Minibinder design against a bacterial Nudix hydrolase domain-containing protein

Target sequence: MIPIRCKTVSGVALSTIDGETKLLVMKRVKGGFWCHVAGTVEAGETGWQTIIREFGEETGIRVCELYTAHYLEQFYESASNTVEVVPVFVVYCPPNQVVTLNDEHTEYRWCTLAEAKALVSFPGQQALYDHLWHYFVENSPSALMRVAMTP

Starting binder sequence: SKGKMSVKEWKALPPKQRAAKEKVFEKIRAGLGGQLTPEDREKLREVYDPEDVTDPDLRRLIQ

The two are predicted to dock like this:
């Protein structure tokens, strides 16, 4: 038996910055890695409640339009003999969205796809950004993927 | 956003200790994660708990 664990979520914000669609990346204080919003699901939270809280805490972004990304980051973790699954969300922001970082990140950038892929260190991040660009920027997502943020 | 070392603890490290850990992170950011020594991996584990890392590629490097 290989347990599946789903302890964390992540999300990518999109905004039109000076007339061009861009995605948000931030540079972590610990390690200097460029990344997108992510965090651990806390007791009593759903996954979508978690990503809303994490966006607020990490970036100051108030989430108004949220989708599931149709994408799960997943990997086998040998130390614990588990499959880790990380649901991914997409946030559409108003044009020229303001960002206010907490102390976990030193700087942020609104990036084109190419700029984001050049900044991030890992192939999994690059693959995720290719997926998001195709389905959420070059095309419109299905309304069925939209998260109803009120119970 | 839990890790082995908090942001406060990271910022409070003596500069020499932080610089040593930063050199390991520079290797990873440069795509040289396949060249980490056991000592490099131990430095990563002092900063990150693998169970709290959400990026699968980084998590593999810490193990």
């Amino acid at each position: 038996m290989i347990p599946i664990r789903c302890k964390t979520v992540s999300g990518v914000a999109l905004s039109t910055i000076d007339g061009e669609t861009k995605l948000l990346v931030m540079k972590r204080v610990k390690g200097g890695f460029w990344c997108h919003v992510a965090g651990t699901v806390e007791a009593g939270e759903t996954g979508w409640q978690t990503i809303i809280r994490e966006f607020g805490e990490e970036t100051g972004i108030r989430v108004c339009e949220l989708y599931t990304a149709h994408y799960l980051e997943q990997f086998y973790e040998s130390a614990s003999n588990t499959v880790e699954v990380v649901p991914v969300f997409v946030v559409y922001c108003p044009p020229n969205q303001v960002v206010t970082l907490n102390d976990e990140h030193t700087e942020y950038r609104w990036c084109t796809l190419a700029e984001a892929k050049a900044l991030v260190s890992f192939p999994g991040q690059q693959a995720l950004y290719d997926h998001l660009w195709h389905y959420f920027v070059e095309n419109s997502p299905s309304a069925l993927m939209r998260v109803a943020m009120t119970p | 956003s839990k890790g082995k070392m908090s942001v406060k603890e990271w910022k409070a490290l003596p500069p020499k200790q932080r610089a040593a850990k930063e050199k390991v992170f520079e290797k990873i950011r440069a795509g040289l994660g396949g060249q980490l020594t056991p000592e490099d991996r131990e430095k990563l584990r002092e900063v990150y708990d693998p169970e709290d890392v959400t990026d699968p590629d980084l998590r593999r490097l810490i193990q």

All structures and binding outcomes described here are computed predictions, not measurements.

Trial 1. Gly3→Glu, Val7→Ile and Ile28→Met together rank far worse than the starting design, which remains the baseline. In the baseline, Gly3 only grazes target Lys30, Val7 in helix 1 rests against target Val29, Asp103 and Glu104, and Ile28 in helix 2 meets target Phe33 and Phe122. The variant cannot be placed reliably on the target, and no single substitution can be blamed.

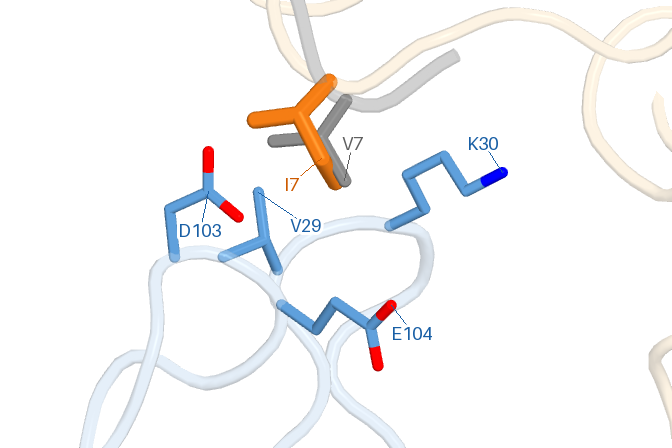
Val7→Ile beside target Val29, Lys30, Asp103 and Glu104, with the old side chain gray, the new one orange and target residues blue. Throughout, dashed lines are the polar contacts of just the one model drawn; the text follows the consensus of the predictions, so the two can differ.

Trial 2. Asp57→Asn, in helix 4, is predicted to bind worse and is dropped. Both side chains lie against target Phe122, but Asn lacks Asp's hydrogen bond to the backbone of target Gly124. The salt bridge from binder Glu51 to target Arg5 also disappears. These losses may outweigh new packing by binder Thr54, Arg60 and Leu61.

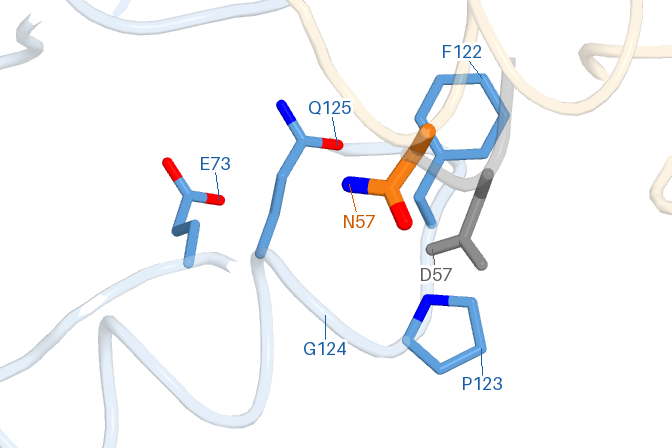
Asp57→Asn near target Glu73, Phe122 and Gly124.

Trial 3. With Arg60→Leu, predicted affinity is about the same, and the baseline stays. Leu sits against target Phe75, which Arg only brushes from helix 4, and binder Arg59 gains a salt bridge to target Glu77. A hydrophobic side chain suits an aromatic neighbor, yet the added contacts bring no clear benefit.

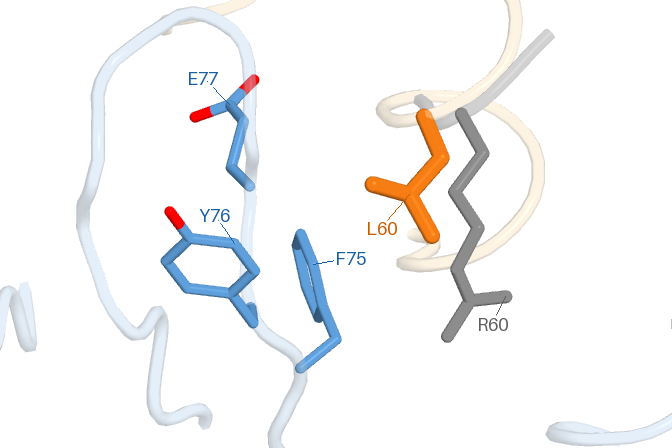
Arg60→Leu beside target Phe75, Tyr76 and Glu77.

Trial 4. Arg59→Lys, also in helix 4, ranks level with the baseline and is not adopted. Lys preserves the salt bridge to target Glu84 and the packing on target Phe75, and like Arg it sits near the positive charge of target Arg5. Either long, basic side chain appears to serve.

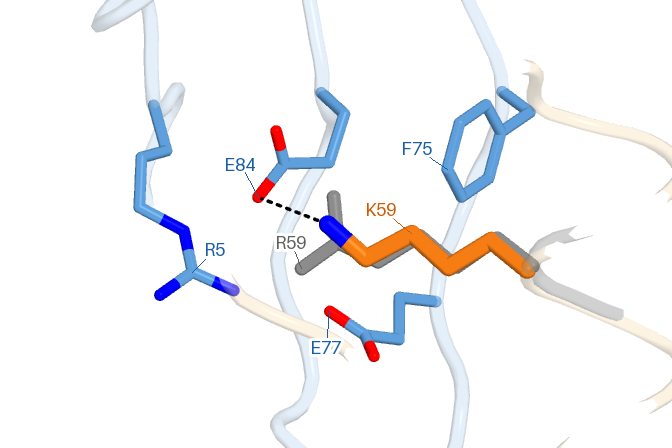
Arg59→Lys among target Arg5, Phe75, Glu77 and Glu84.

Trial 5. Gln63→Leu, at the C-terminus, is predicted to bind better and becomes the baseline. Both residues lean on target Glu77, whose nonpolar stem may suit Leu. The clearer changes lie elsewhere: binder Glu51 gains a backbone hydrogen bond to target Arg5, and binder Thr54 hydrogen-bonds to target Arg28 and reaches target Gly39, while binder Arg59 leaves target Phe75. The benefit may come from a better-seated loop before helix 4.

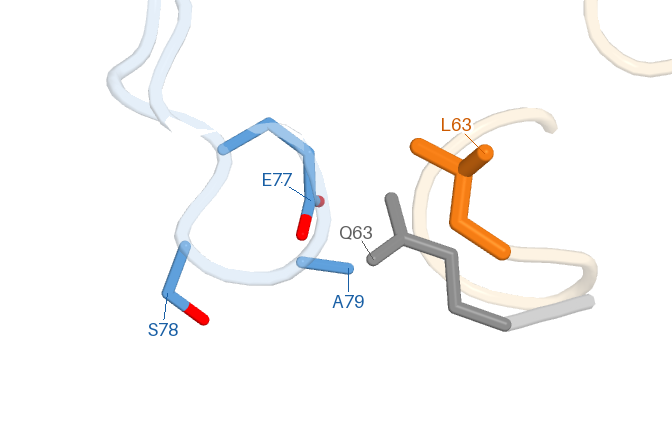
Gln63→Leu next to target Glu77, Ser78 and Ala79.

Trial 6. Trp10→Met is expected to be a much weaker binder and is discarded. In helix 1, Trp10 lies against target Lys30, and with Met no dependable binding pose emerges. The broad, rigid indole probably gives the lysine chain a surface that a thin, flexible side chain cannot, and it may also support the binder's fold.

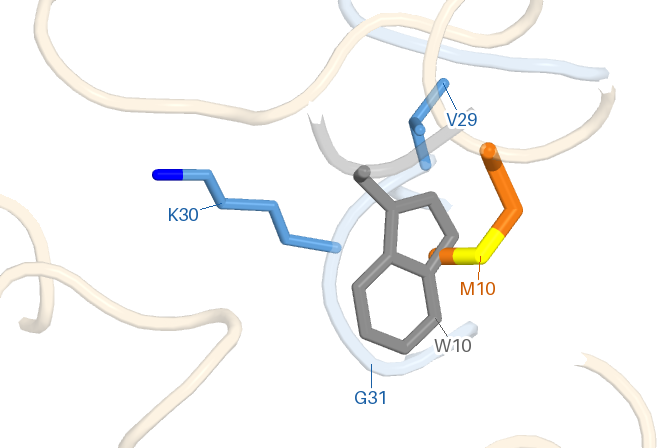
Trp10→Met beside target Val29, Lys30 and Gly31.

Trial 7. Predicted affinity increases with Asp55→Asn, which joins Leu63 in the baseline. This loop residue contacts target Phe122 before and after, and neighboring binder Asp57 now also touches target Pro123. A neutral amide may be more comfortable than a carboxylate beside an aromatic ring and near target Glu73, which lay close to Asp55 in the starting design.

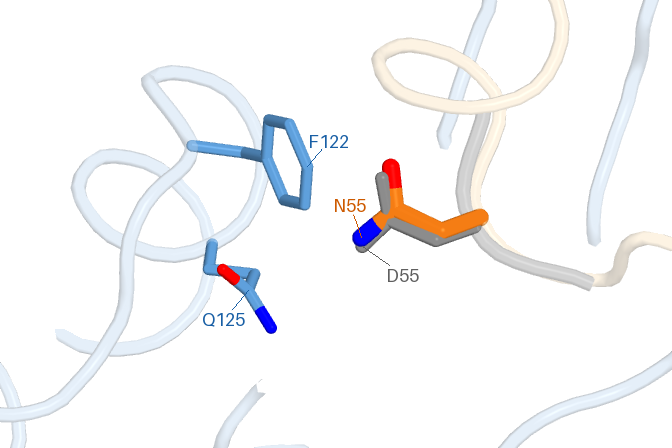
Asp55→Asn near target Phe122 and Gln125.

Trial 8. Leu58→Tyr, Arg59→Asp and Leu61→Lys, all in helix 4, rank far worse and are not kept. The pose shifts, and although Lys61 lies against target Phe122 more than Leu did, Tyr58 fails to hold Leu58's place on target Phe33 and Phe122. Asp59 loses the salt bridge to target Glu84, and binder Glu51 loses its own to target Lys7. Extra bulk at 58 and reversed charge at 59 are both plausible causes.

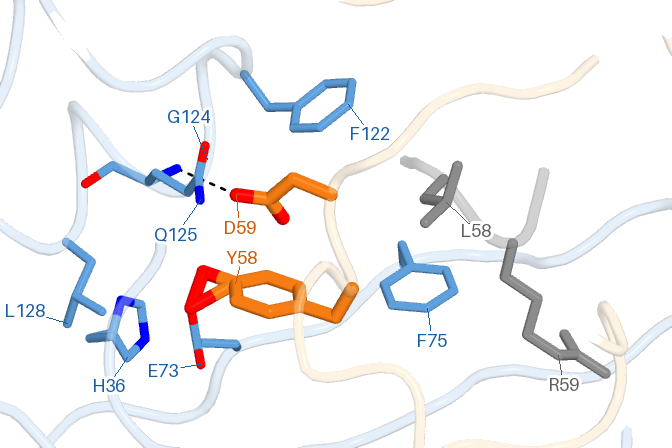
Arg59→Asp and Leu58→Tyr with target Glu73, Phe75 and Phe122, the old binder superimposed on the new pose.

Trial 9. Arg59→Asn alone is predicted to bind far more weakly, so Arg stays. Asn touches target Phe75 but cannot form the salt bridge to target Glu84. Binder Glu51 also parts from target Lys7, and binder Thr54 from target Ala38 and Gly39. Since Lys was tolerated, position 59 seems to need positive charge with a long reach, despite the nearby target Arg5.

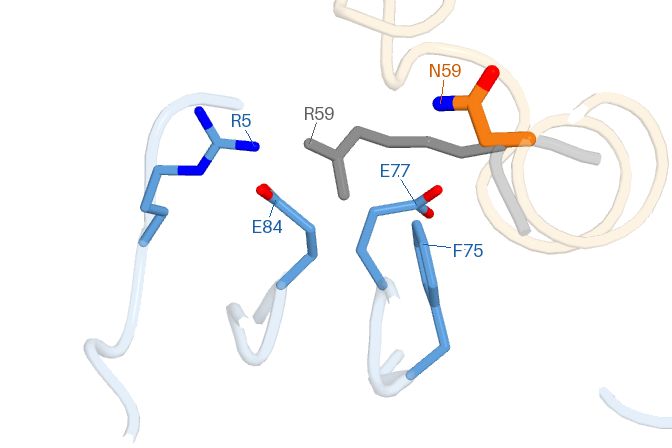
Arg59→Asn among target Arg5, Phe75, Glu77 and Glu84.

Trial 10. Ser1→Met, Val47→Trp and Asp57→Leu rank far worse, leaving the baseline as it is. Ser1 has no lasting target contact in the baseline, Val47 in helix 3 touches target Lys30, and Asp57 hydrogen-bonds to the backbone of target Gly124. The variant has no reliable pose. Trp could crowd the lysine, and Leu's side chain cannot hydrogen-bond, but their effects cannot be separated.

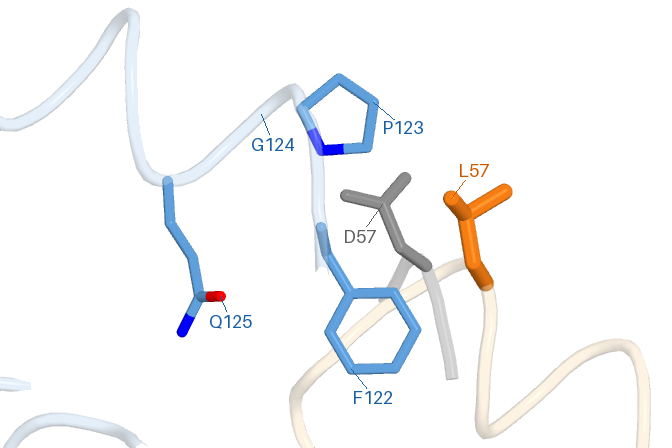
Asp57→Leu beside target Phe122, Pro123, Gly124 and Gln125.

Trial 11. Arg29→Leu, in helix 2, sharply decreases predicted affinity and is rejected. Leu still lies against target Phe33 but gives up Arg's hydrogen bond to the backbone of target Gly31. Hydrophobic contact alone is apparently not enough here, and a long donor side chain may help secure this stretch of the target.

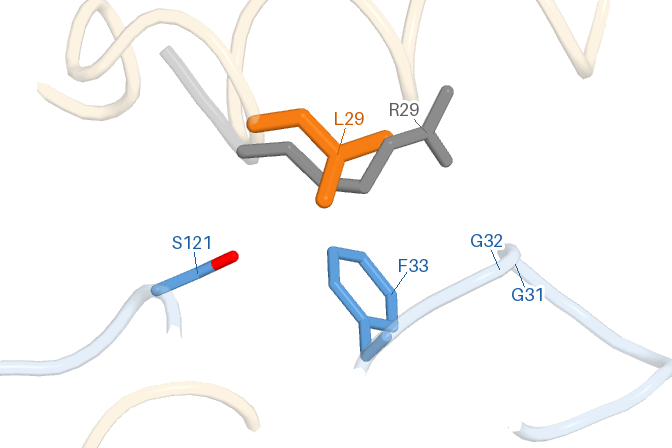
Arg29→Leu near target Gly31, Gly32 and Phe33.

Trial 12. Pro14→Ser leaves the ranking essentially unchanged and is not carried forward. Neither residue at this loop position makes a persistent target contact. Binder Val7 and Trp10 add packing on target Asp103 and Val29, respectively, with no evident payoff.

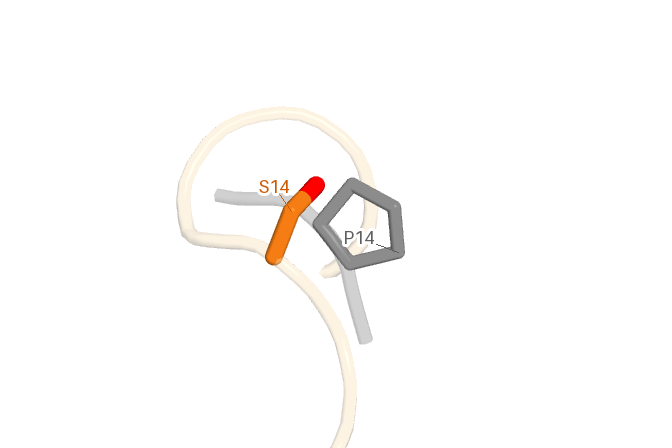
Pro14→Ser, with no target residue near enough to draw.

Trial 13. Lys21→Tyr, Gly33→Ala and Asp57→Asn together are expected to make a stronger binder, and all three enter the baseline. Binder positions 21 and 33 stay clear of the target. Asn57 keeps its contact with target Phe122 and trades the Gly124 backbone bond for a hydrogen bond to target Glu73, which an amide can donate and a carboxylate cannot. Binder Trp10 gains packing and a hydrogen bond to the backbone at target Val29, and binder Leu61 settles on target Phe122. Asp57→Asn ranked worse alone in trial 2, so the gain may depend on the other two substitutions or on those adopted since.

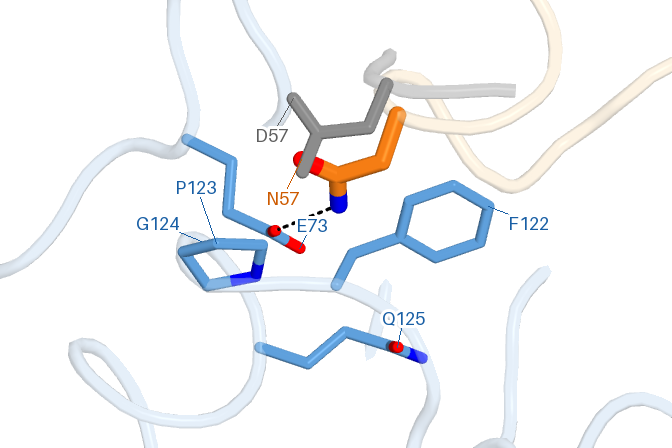
Asp57→Asn with target Glu73, Phe122, Pro123 and Gly124.

Trial 14. Pro56→Glu is predicted to bind much worse and is set aside. At the start of helix 4, Pro nestles against target Glu73, Phe75 and Val86, whereas Glu retains only Phe75. Binder Asn57 loses its bond to Glu73, and binder Thr54 lifts off target Ala38 and Gly39. A compact, rigid ring likely fits this partly hydrophobic patch better than an acid placed near another acid.

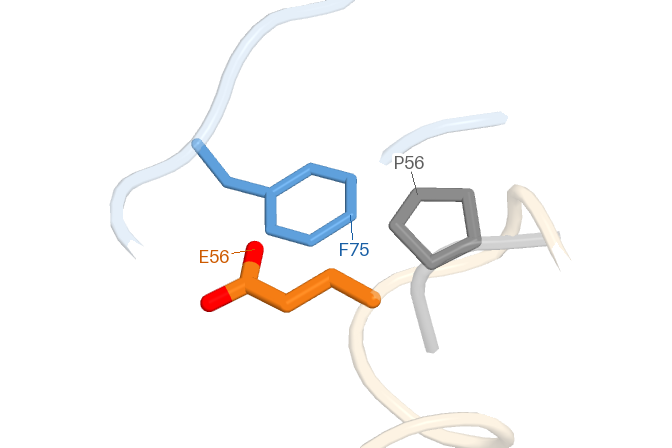
Pro56→Glu beside target Phe75, with the old binder superimposed on the new pose.

Trial 15. Lys11→Gly, Arg59→Phe and Leu63→Phe rank far below the baseline, which stands. Gly11 in helix 1 loses Lys's contact with target Val29, both new rings only skim target Glu77, and binder Asn57 no longer bonds to target Glu73. The salt bridge from position 59 to target Glu84 is gone too. That fits trial 9, though the other substitutions may contribute.

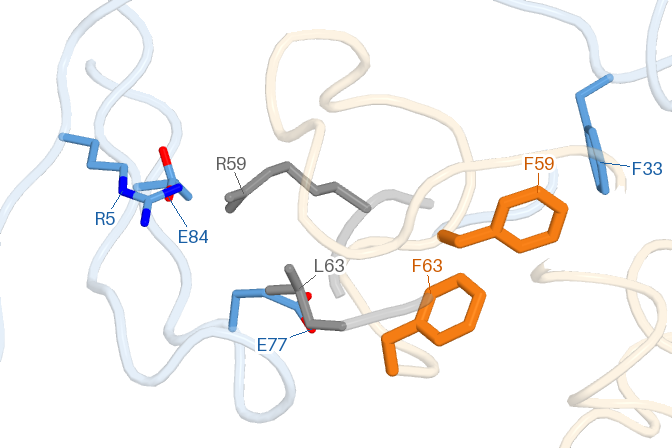
Arg59→Phe and Leu63→Phe with target Arg5, Phe33, Glu77 and Glu84.

Trial 16. Asn55→Thr decreases predicted affinity, so Asn is retained. Thr presses on target Phe122, which Asn only grazes in this baseline. However, binder Leu58 and Leu61 both lose that ring, and binder Asn57 loses its bond to target Glu73. The branched side chain may gain its contact at the cost of how helix 4 sits.

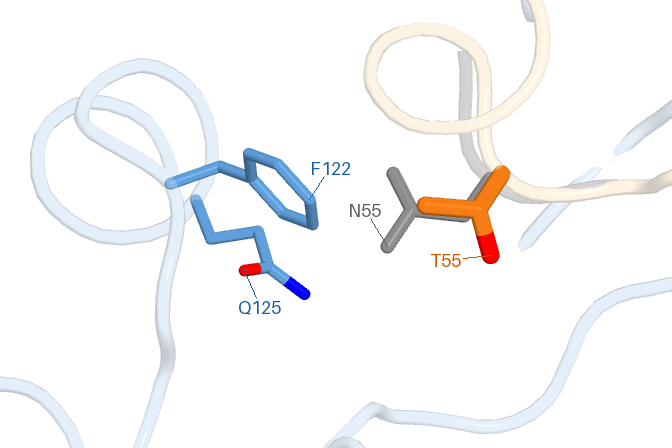
Asn55→Thr near target Phe122 and Gln125.

Trial 17. Asn57→Thr is predicted to bind more weakly and is not adopted. Thr stays against target Phe122 but makes no hydrogen bond to target Glu73, perhaps because its hydroxyl falls short. Binder Pro56 also loses contact with Glu73, and binder Leu61 with Phe122.

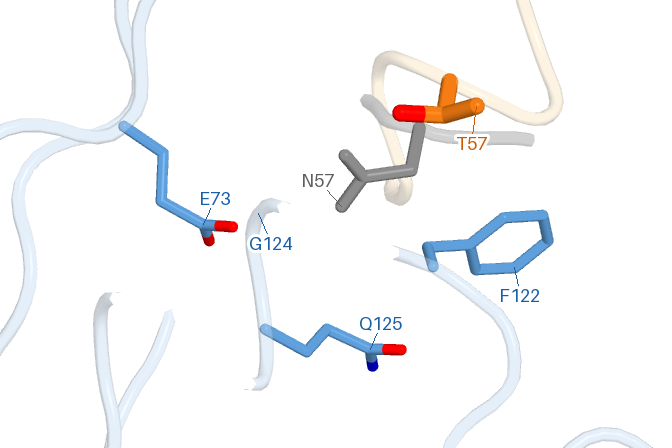
Asn57→Thr with target Glu73, Phe122, Gly124 and Gln125.

The best design overall comes from trial 13 and carries Lys21→Tyr, Gly33→Ala, Asp55→Asn, Asp57→Asn and Gln63→Leu. It ranks far better than the starting design, and its interface is predicted with confidence.

Final binder sequence: SKGKMSVKEWKALPPKQRAAYEKVFEKIRAGLAGQLTPEDREKLREVYDPEDVTNPNLRRLIL

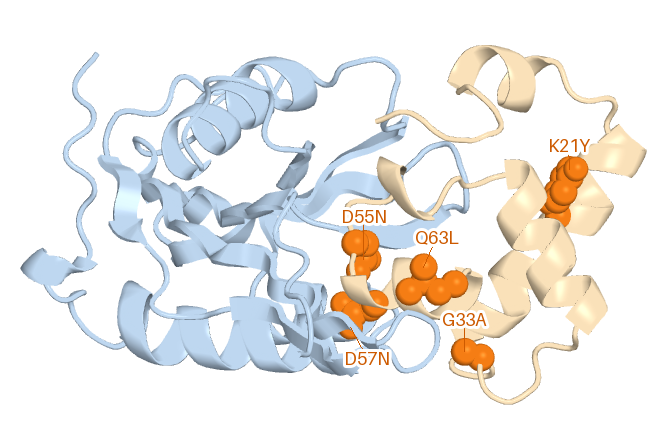
The final complex, with the target pale blue, the binder pale orange and the side chains that differ from the start as orange spheres.

Around target Val29, Lys30 and Gly31, the predictions favor a large aromatic at binder position 10 and a long hydrogen-bond donor at 29, with binder Met5 and Tyr48 also bonding to Lys30. Target Phe33 and Phe122 take hydrophobic side chains, supplied by binder Phe25, Ile28, Leu58 and Leu61, although none of these is tested alone.

In and around helix 4, the predictions favor Arg or Lys at binder position 59 to pair with target Glu84, Pro at 56 against target Phe75 and Val86, Asn at 55 and Leu at 63. Asn at 57 is favored in the final context, where it bonds to target Glu73. Binder Glu51 pairs with target Arg5 and Lys7, and binder Thr54 bonds to target Arg28. The substitutions to avoid, by these predictions, are those that remove the positive charge at 59, shrink Trp10, make 29 purely hydrophobic, or put an acid at 56 or Thr at 55 or 57.